The target is an SMI1 / KNR4 family protein from Eubacteriales, possibly a single domain of it. Its site spans helices, strands and loops, and mixes acidic side chains with aromatic ones.

Target sequence: MNESILEILKKMDKETPATKIMIEKVEKEWNISLPCEYKQLILFSNGIEGPIGKANYLSIWPINELIELNQEYAVDEFLPGIKYFGSDGGDMAYGFEFDHDRTTIIEIPFDSINKEEVKKYGESFFEFLIENNK

Starting binder, a nanobody (VHH): QVQLVESGGGLVQAGGSLRLSCAASGYTDSINAMGWYRQAPGKERELVAGIGRSKFNKYYADSVKGRFTISRDNAKNTVYLQMNSLKPEDTAVYYCAASESLLLDGPYWGQGTQVTVSS

Modelled complex:
């Protein structure tokens, strides 16, 4: 991971690193490939949480909680092709949208029942972190 | 039925800290979220913080993000609210809540504990 990402992570509450096996379990269950930059973060810290940037809050859930949390929010039922990975610590979920061979980081309210309120951040997980840190 | 017992309220100077606790008992198997609401005189009750079955699924009102931390001890069926950097605007009665819904919209409420922050 580059120096700017490491500086962001120094300020956040961190967890014990995930294992490759834990990541592979989710990829197999969901039949998808998680973004490489996201996997680098999870292998460094299995989730992070705390204030970020000037006035933001970020929660990235541990990889071993993703399947259960996505089931609790009924994500597959309401938002096909989307998987949540965290939140802004409030009303907004952060997720991946999988579309063929493209994966986009997105934001959507937790109470949404369709994709109309999706806001796209782009395809780079590290750029998503840098944007939240502003 | 579910019973909720709060503790930890009190009087504190601005900038200080308090830790609230809420112990749940009864038929807790169906509870999907627990957390805290507050109500100041003349204001509507507002959600302050919530936590799902996963201790990583947390919610905070914008006014408390970064200052308050919610946590859960599943073995004790207890939820905690650590309140740091308290402001006079945090003065309210704090109510523990529990719900079968992740929206934390009831129906189980504690009796409330007073938090008073003096300037």

On the target, helices supply E65, E68, L69, E72 and Y73; strands supply E49, P51, Y57 and S87; and loops supply W61, P62, D88, G89, G90, F110 and D111. Numbering runs sequentially along each chain and follows no antibody scheme. All structures and binding outcomes here are computed, not measured.

Every mutation is in the nanobody. Each design is made from, and compared with, the best one so far, called the reference. At first this is the starting binder.

Q: In CDR2, S54 hydrogen-bonds to target E65, while N57 lies against target L69 and Y73 and hydrogen-bonds to the latter. What does S54N/N57D do?

A: The modelled interaction gets stronger, and this design becomes the reference. N54 keeps the bond to target E65 and also reaches L69. D57 retains the old contacts, though its charge sits near target E72, and binder L102 loses touch with target Y73. The added packing at 54 may help, but this design cannot separate the two mutations.

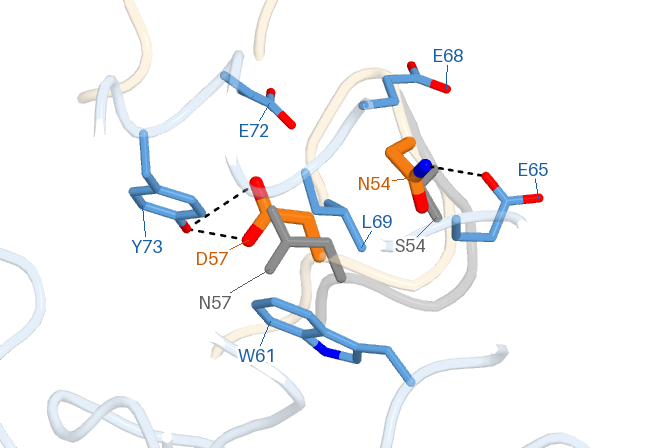
S54N/N57D beside target E65, L69, E72 and Y73, with old side chains in gray, new ones in orange and target residues in blue. Each close-up shows one of several predicted models, with close polar atoms joined by dashes; the text follows the consensus of the predictions, so the two can differ.

Q: L103, in CDR3, has no steady contact with the target. What happens with L103F?

A: The mutation is predicted to boost binding and is carried forward. F103 makes no lasting contact either, but its neighbor L102 regains target Y73. The larger ring may act indirectly, by changing how the loop sits.

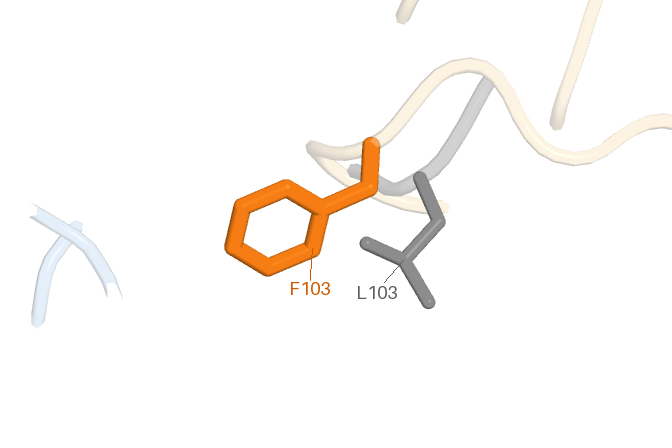
L103F, with no target residue near enough to be drawn.

Q: K58, in CDR2, forms a salt bridge with target E49. How does K58N fare?

A: This design is expected to be a much weaker binder and is dropped. N58 only grazes target E49 and S87, and binder D57 comes away from target L69. Asparagine is shorter than lysine and uncharged, so the missing salt bridge is the likely cause.

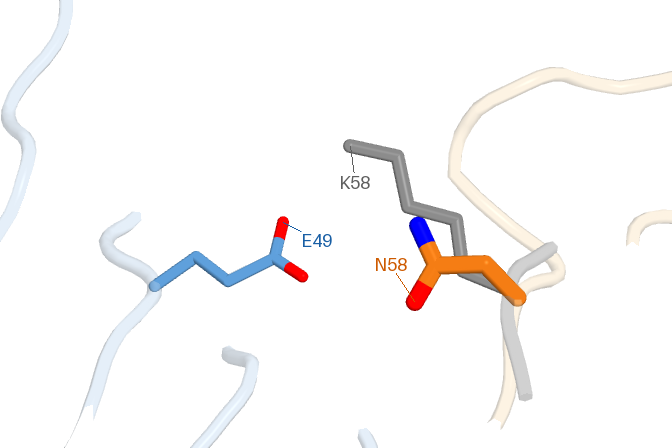
K58N beside target E49.

Q: D57 rests on target L69 and Y73 and hydrogen-bonds to Y73, while L102 in CDR3 touches target E72 and Y73. What follows from D57L/L102F?

A: The modelled interface deteriorates sharply, and the reference stands. L57 lies against target W61, L69 and Y73, but its side chain cannot hydrogen-bond. F102 touches only target E72. Both mutations remove an interaction with target Y73, and either could account for the loss.

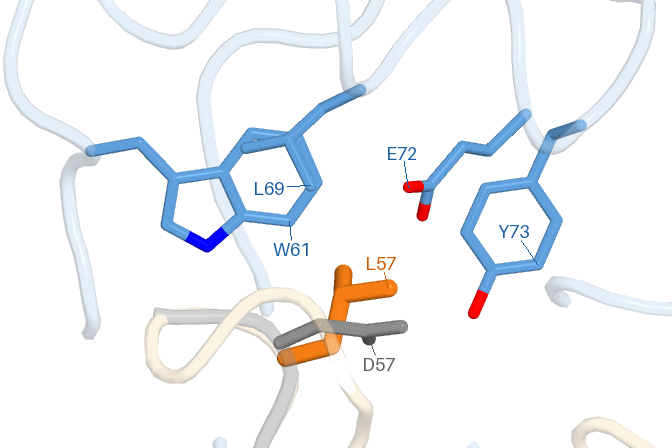
D57L among target W61, L69, E72 and Y73.

Q: N54 hydrogen-bonds to target E65 and leans on L69. What is the effect of N54D?

A: It is predicted to diminish binding greatly and is not kept. No reliable pose emerges, so the new contacts are unknown. Aspartate has nearly the shape of asparagine but trades a hydrogen-bond donor for a negative charge, which target E65 and E68 probably repel.

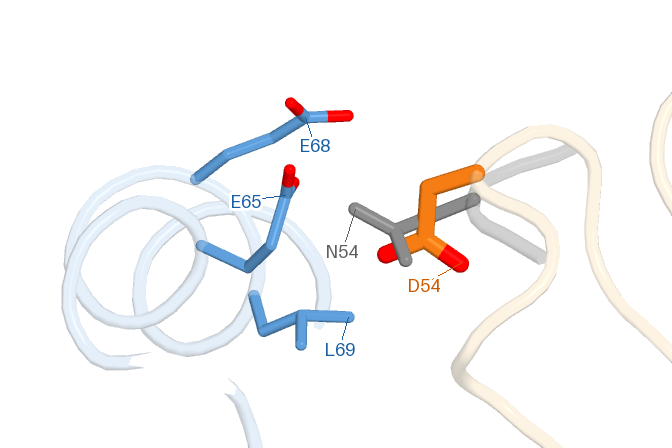
N54D laid onto the reference pose, near target E65, E68 and L69.

Q: What if that same asparagine, against target E65 and L69, undergoes N54R?

A: The modelled interaction gets much weaker, so N54 stays. Again the nanobody cannot be placed with confidence. A positive charge might seem suited to an acidic helix, but arginine may be too long to reproduce the close fit of a small amide.

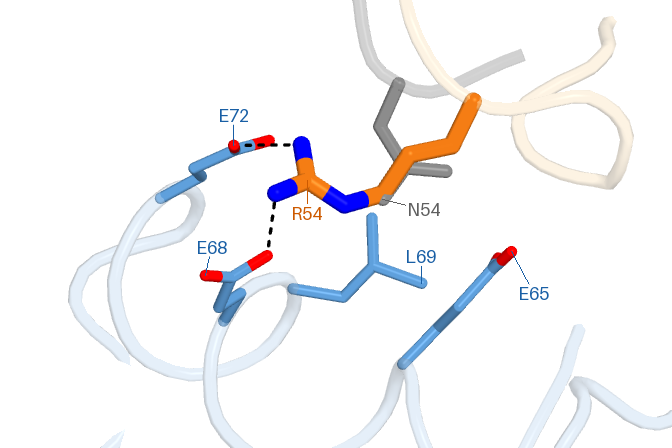
N54R with target E65, E68, L69 and E72.

Q: In CDR2, F56 sits against target P62 and E65 and makes a backbone hydrogen bond to W61, while Y59 rests on target G90. What does F56Y/Y59D do?

A: A far weaker binder is expected, and neither mutation is kept. The pose is too uncertain to read contacts from. The added hydroxyl at 56 may fit poorly, or the aspartate at 59 may lose packing while bringing negative charge to an acidic surface.

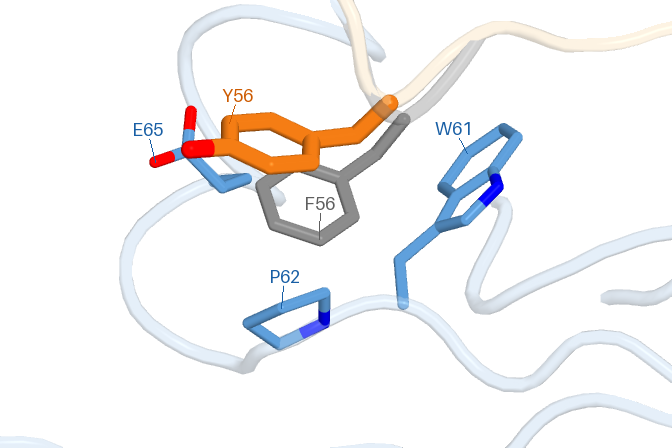
F56Y laid onto the reference pose, near target W61, P62 and E65.

Q: N54S returns the residue touching target E65 and L69 to its starting identity. How does it compare with the reference?

A: The modelled interface deteriorates greatly, and N54 is retained. S54 still bonds to target E65 but no longer reaches L69. Binder K65 loses its packing against target Y57 and G89, while binder F56 picks up target E15. This reversal isolates position 54 and suggests that the hydrogen bond alone is not enough: asparagine's extra reach seems to matter too.

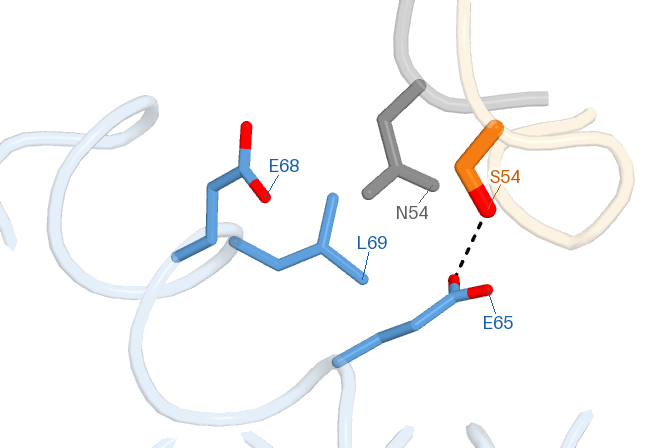
N54S beside target E65, E68 and L69.

Q: L102 lies against target E72 and Y73. What changes with L102M?

A: Predicted binding is about the same, and the reference keeps leucine. M102 touches the same target residues, and binder N54 gains a hydrogen bond to target E68. A flexible hydrophobic side chain of similar size apparently serves equally well.

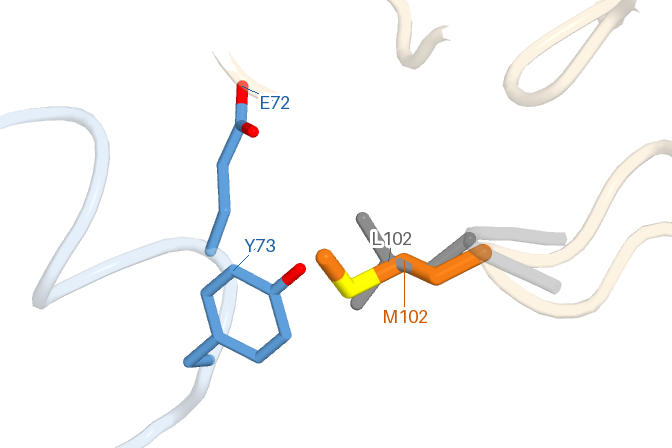
L102M beside target E72 and Y73.

Q: D57 contacts target L69 and Y73, and L102 contacts target E72 and Y73. How does D57N/L102F turn out?

A: The pair is predicted to diminish binding and is set aside. N57 keeps its packing and hydrogen bond with target Y73 but loses L69. F102 keeps target Y73 but loses E72, and binder F103 gains target D111. The lost packing may explain the decline, though neither mutation can be singled out.

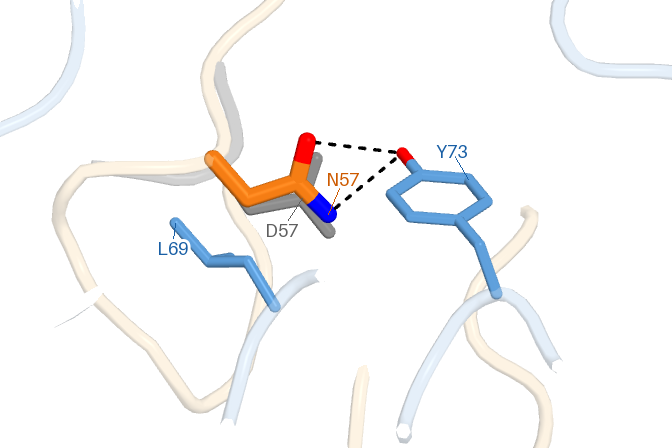
D57N beside target L69 and Y73.

Q: G106, in CDR3, makes no lasting contact with the target. What comes of G106N?

A: The modelled interface improves, making this the new reference. N106 also stays off the target, but binder F103 now settles against target Y73, F110 and D111. Glycine allows unusual backbone freedom, so replacing it may favor a loop shape that presents the F103 ring to the site.

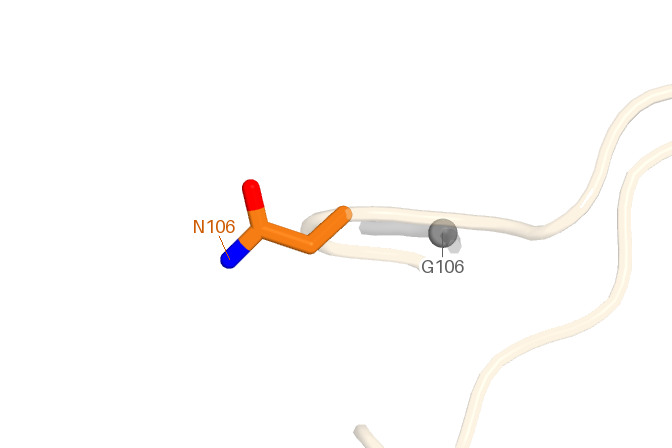
G106N, with the old binder laid onto the new pose and no target residue near enough to be drawn.

Q: Y59 rests on target G90, while L104 in CDR3 has no steady target partner. What does Y59H/L104F do?

A: This design is expected to be a stronger binder, and both mutations join the reference. H59 hydrogen-bonds to target Y73 and the G90 backbone and lies against F110. Binder N54 gains packing with target E68, while F104 finds no steady partner. Histidine's compact ring, with nitrogens that can donate or accept hydrogen bonds, is a plausible explanation, but an indirect contribution from F104 cannot be excluded.

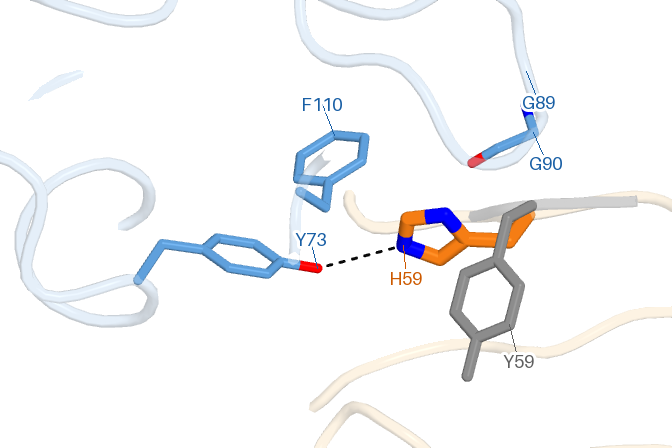
Y59H among target Y73, G89, G90 and F110.

Q: F103 now touches target Y73, F110 and D111. What is the result of F103V?

A: The modelled interaction gets weaker, so F103 remains. V103 has no steady target contact, and binder N54 loses its hydrogen bond and packing with target E68, although binder K65 gains a salt bridge to target D88. Valine is probably too short to reach the aromatic patch.

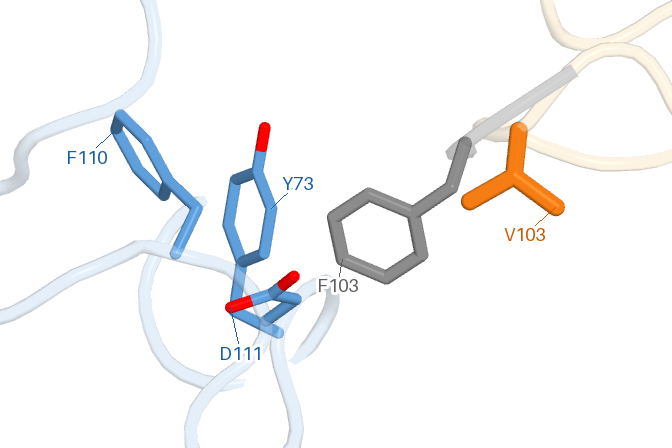
F103V near target Y73, F110 and D111.

Q: R53, in CDR2, only brushes target E72. D57 sits near that same glutamate, against target L69 and hydrogen-bonded to Y73. How does R53D/D57Y fare?

A: It is predicted to diminish binding severely and is discarded. There is no dependable pose to explain why. An aspartate at 53 may be repelled by target E72, and a tyrosine at 57 may be too bulky for the space beside the helix.

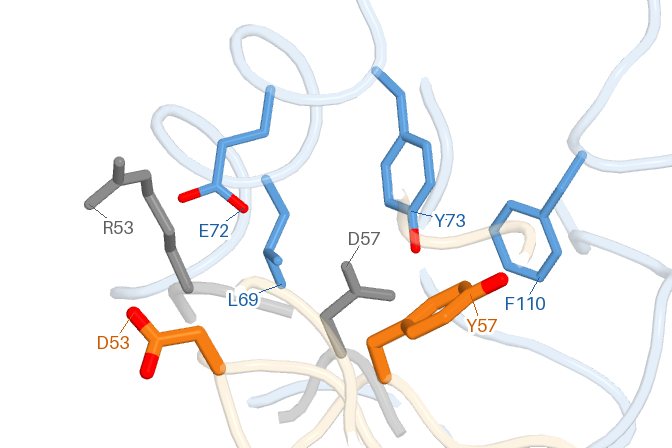
R53D/D57Y near target L69, E72, Y73 and F110.

Q: F56 lies on target P62 and E65, with a backbone hydrogen bond to W61. What does F56I do?

A: The modelled interface deteriorates markedly, and F56 is kept. I56 touches target W61, P62 and E65, but the backbone bond is gone. Binder N54 also loses its hydrogen bonds to target E65 and E68 and its packing on E68, while binder K65 gains a salt bridge to target D88. The flat ring may seat this stretch of CDR2 in a way that branched isoleucine cannot.

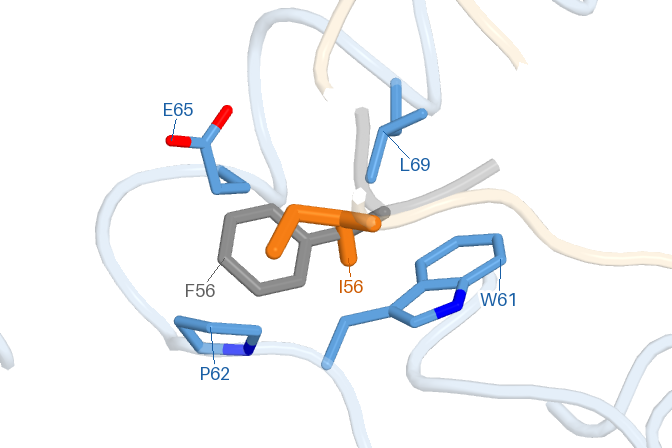
F56I among target W61, P62, E65 and L69.

Q: D57 touches target L69 and hydrogen-bonds to Y73, with its negative charge close to E72. What happens with D57I?

A: A weaker binder is expected, and the reference is unchanged. I57 lies against target L69, E72 and Y73 without the hydrogen bond. Binder H59 loses target Y73 and F110, gaining packing on G90 and a bond to D91, and binder N54 loses packing with target E68. Keeping the hydrogen bonds around target Y73 seems to matter more than relieving the charge repulsion.

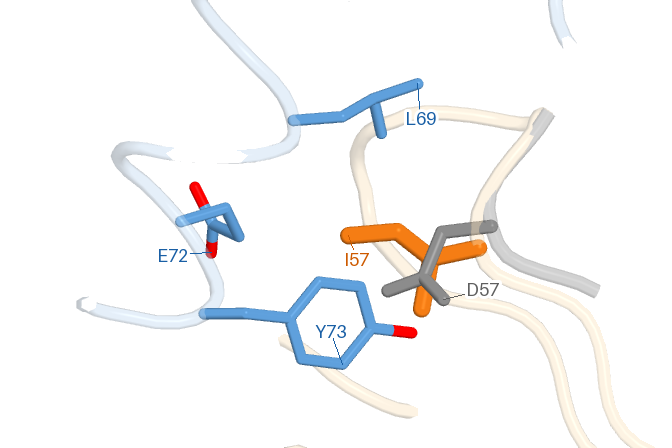
D57I beside target L69, E72 and Y73.

Q: N54 hydrogen-bonds to target E65 and E68 and lies against E68 and L69, while F103 meets target Y73, F110 and D111. What about N54R/F103E?

A: The modelled interaction gets far weaker, and neither mutation is adopted. R54 keeps the packing and forms salt bridges with target E68 and E72, but loses E65. E103 has no steady contact. Binder F56 loses target W61 and E65, and binder D57 stops packing against target Y73. Meanwhile, binder K55 and F56 pick up target E15, and binder K65 pairs with target D88. The new salt bridges apparently cannot make up for a disturbed CDR2 and a missing aromatic ring.

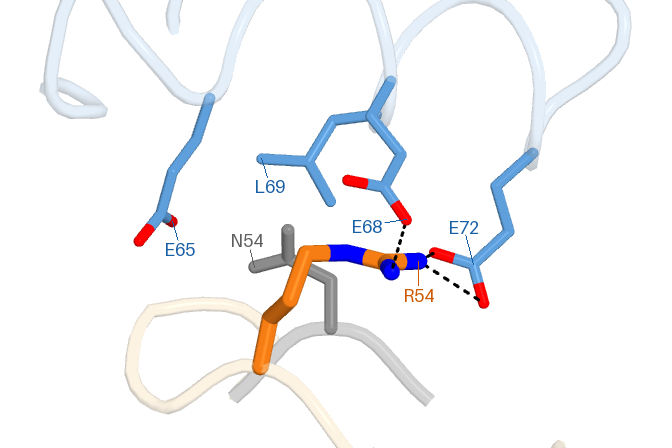
N54R among target E65, E68, L69 and E72.

Q: L102 rests against target E72 and Y73. How does L102I compare?

A: The modelled interaction is essentially unchanged, and leucine stays. I102 touches target Y73 but not E72, which suggests that the latter contact contributes little.

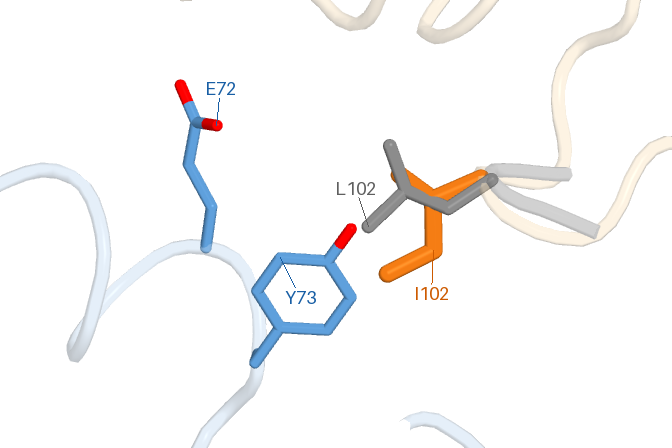
L102I beside target E72 and Y73.

The best design overall carries S54N/N57D/Y59H/L103F/L104F/G106N. It is expected to be a much stronger binder than the starting nanobody, and its interface is predicted with confidence.

Final sequence: QVQLVESGGGLVQAGGSLRLSCAASGYTDSINAMGWYRQAPGKERELVAGIGRNKFDKHYADSVKGRFTISRDNAKNTVYLQMNSLKPEDTAVYYCAASESLFFDNPYWGQGTQVTVSS

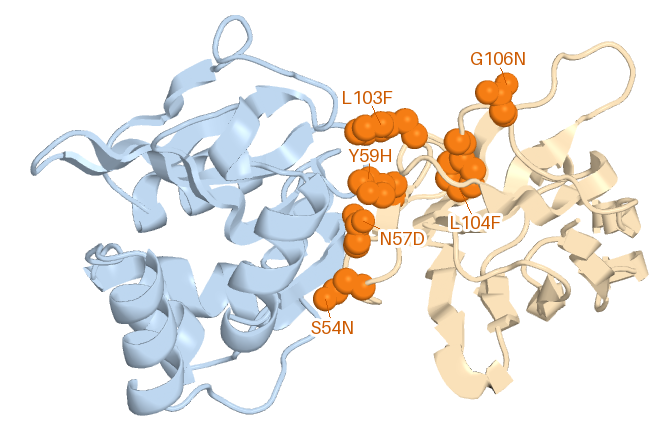
The whole final complex, with the target in pale blue, the binder in pale orange and side chains that differ from the start as orange spheres.

Q: What does this target want from a binder?

A: The predictions favor an interface carried mainly by CDR2. Position 54 does best with asparagine, which can donate hydrogen bonds to target E65 and E68 while reaching L69. Position 56 favors phenylalanine against target P62 and E65, and position 58 a lysine that pairs with target E49. At 57 and 59, compact polar side chains, here aspartate and histidine, hydrogen-bond to target Y73. Framework Y60 and K65 contact the target loop around G89, though no mutation tests them.

In CDR3, the predictions favor an aromatic ring at 103 against target Y73, F110 and D111, apparently helped by asparagine in place of glycine at 106. Position 102 accepts leucine, methionine or isoleucine, and the role of F104 is unresolved.

They disfavor serine, aspartate or arginine at 54, isoleucine at 56, a hydrophobic replacement at 57, loss of the lysine at 58 and a small side chain at 103. Although the site is acidic, fit and well-placed hydrogen bonds appear to be a better guide to predicted binding than charge alone.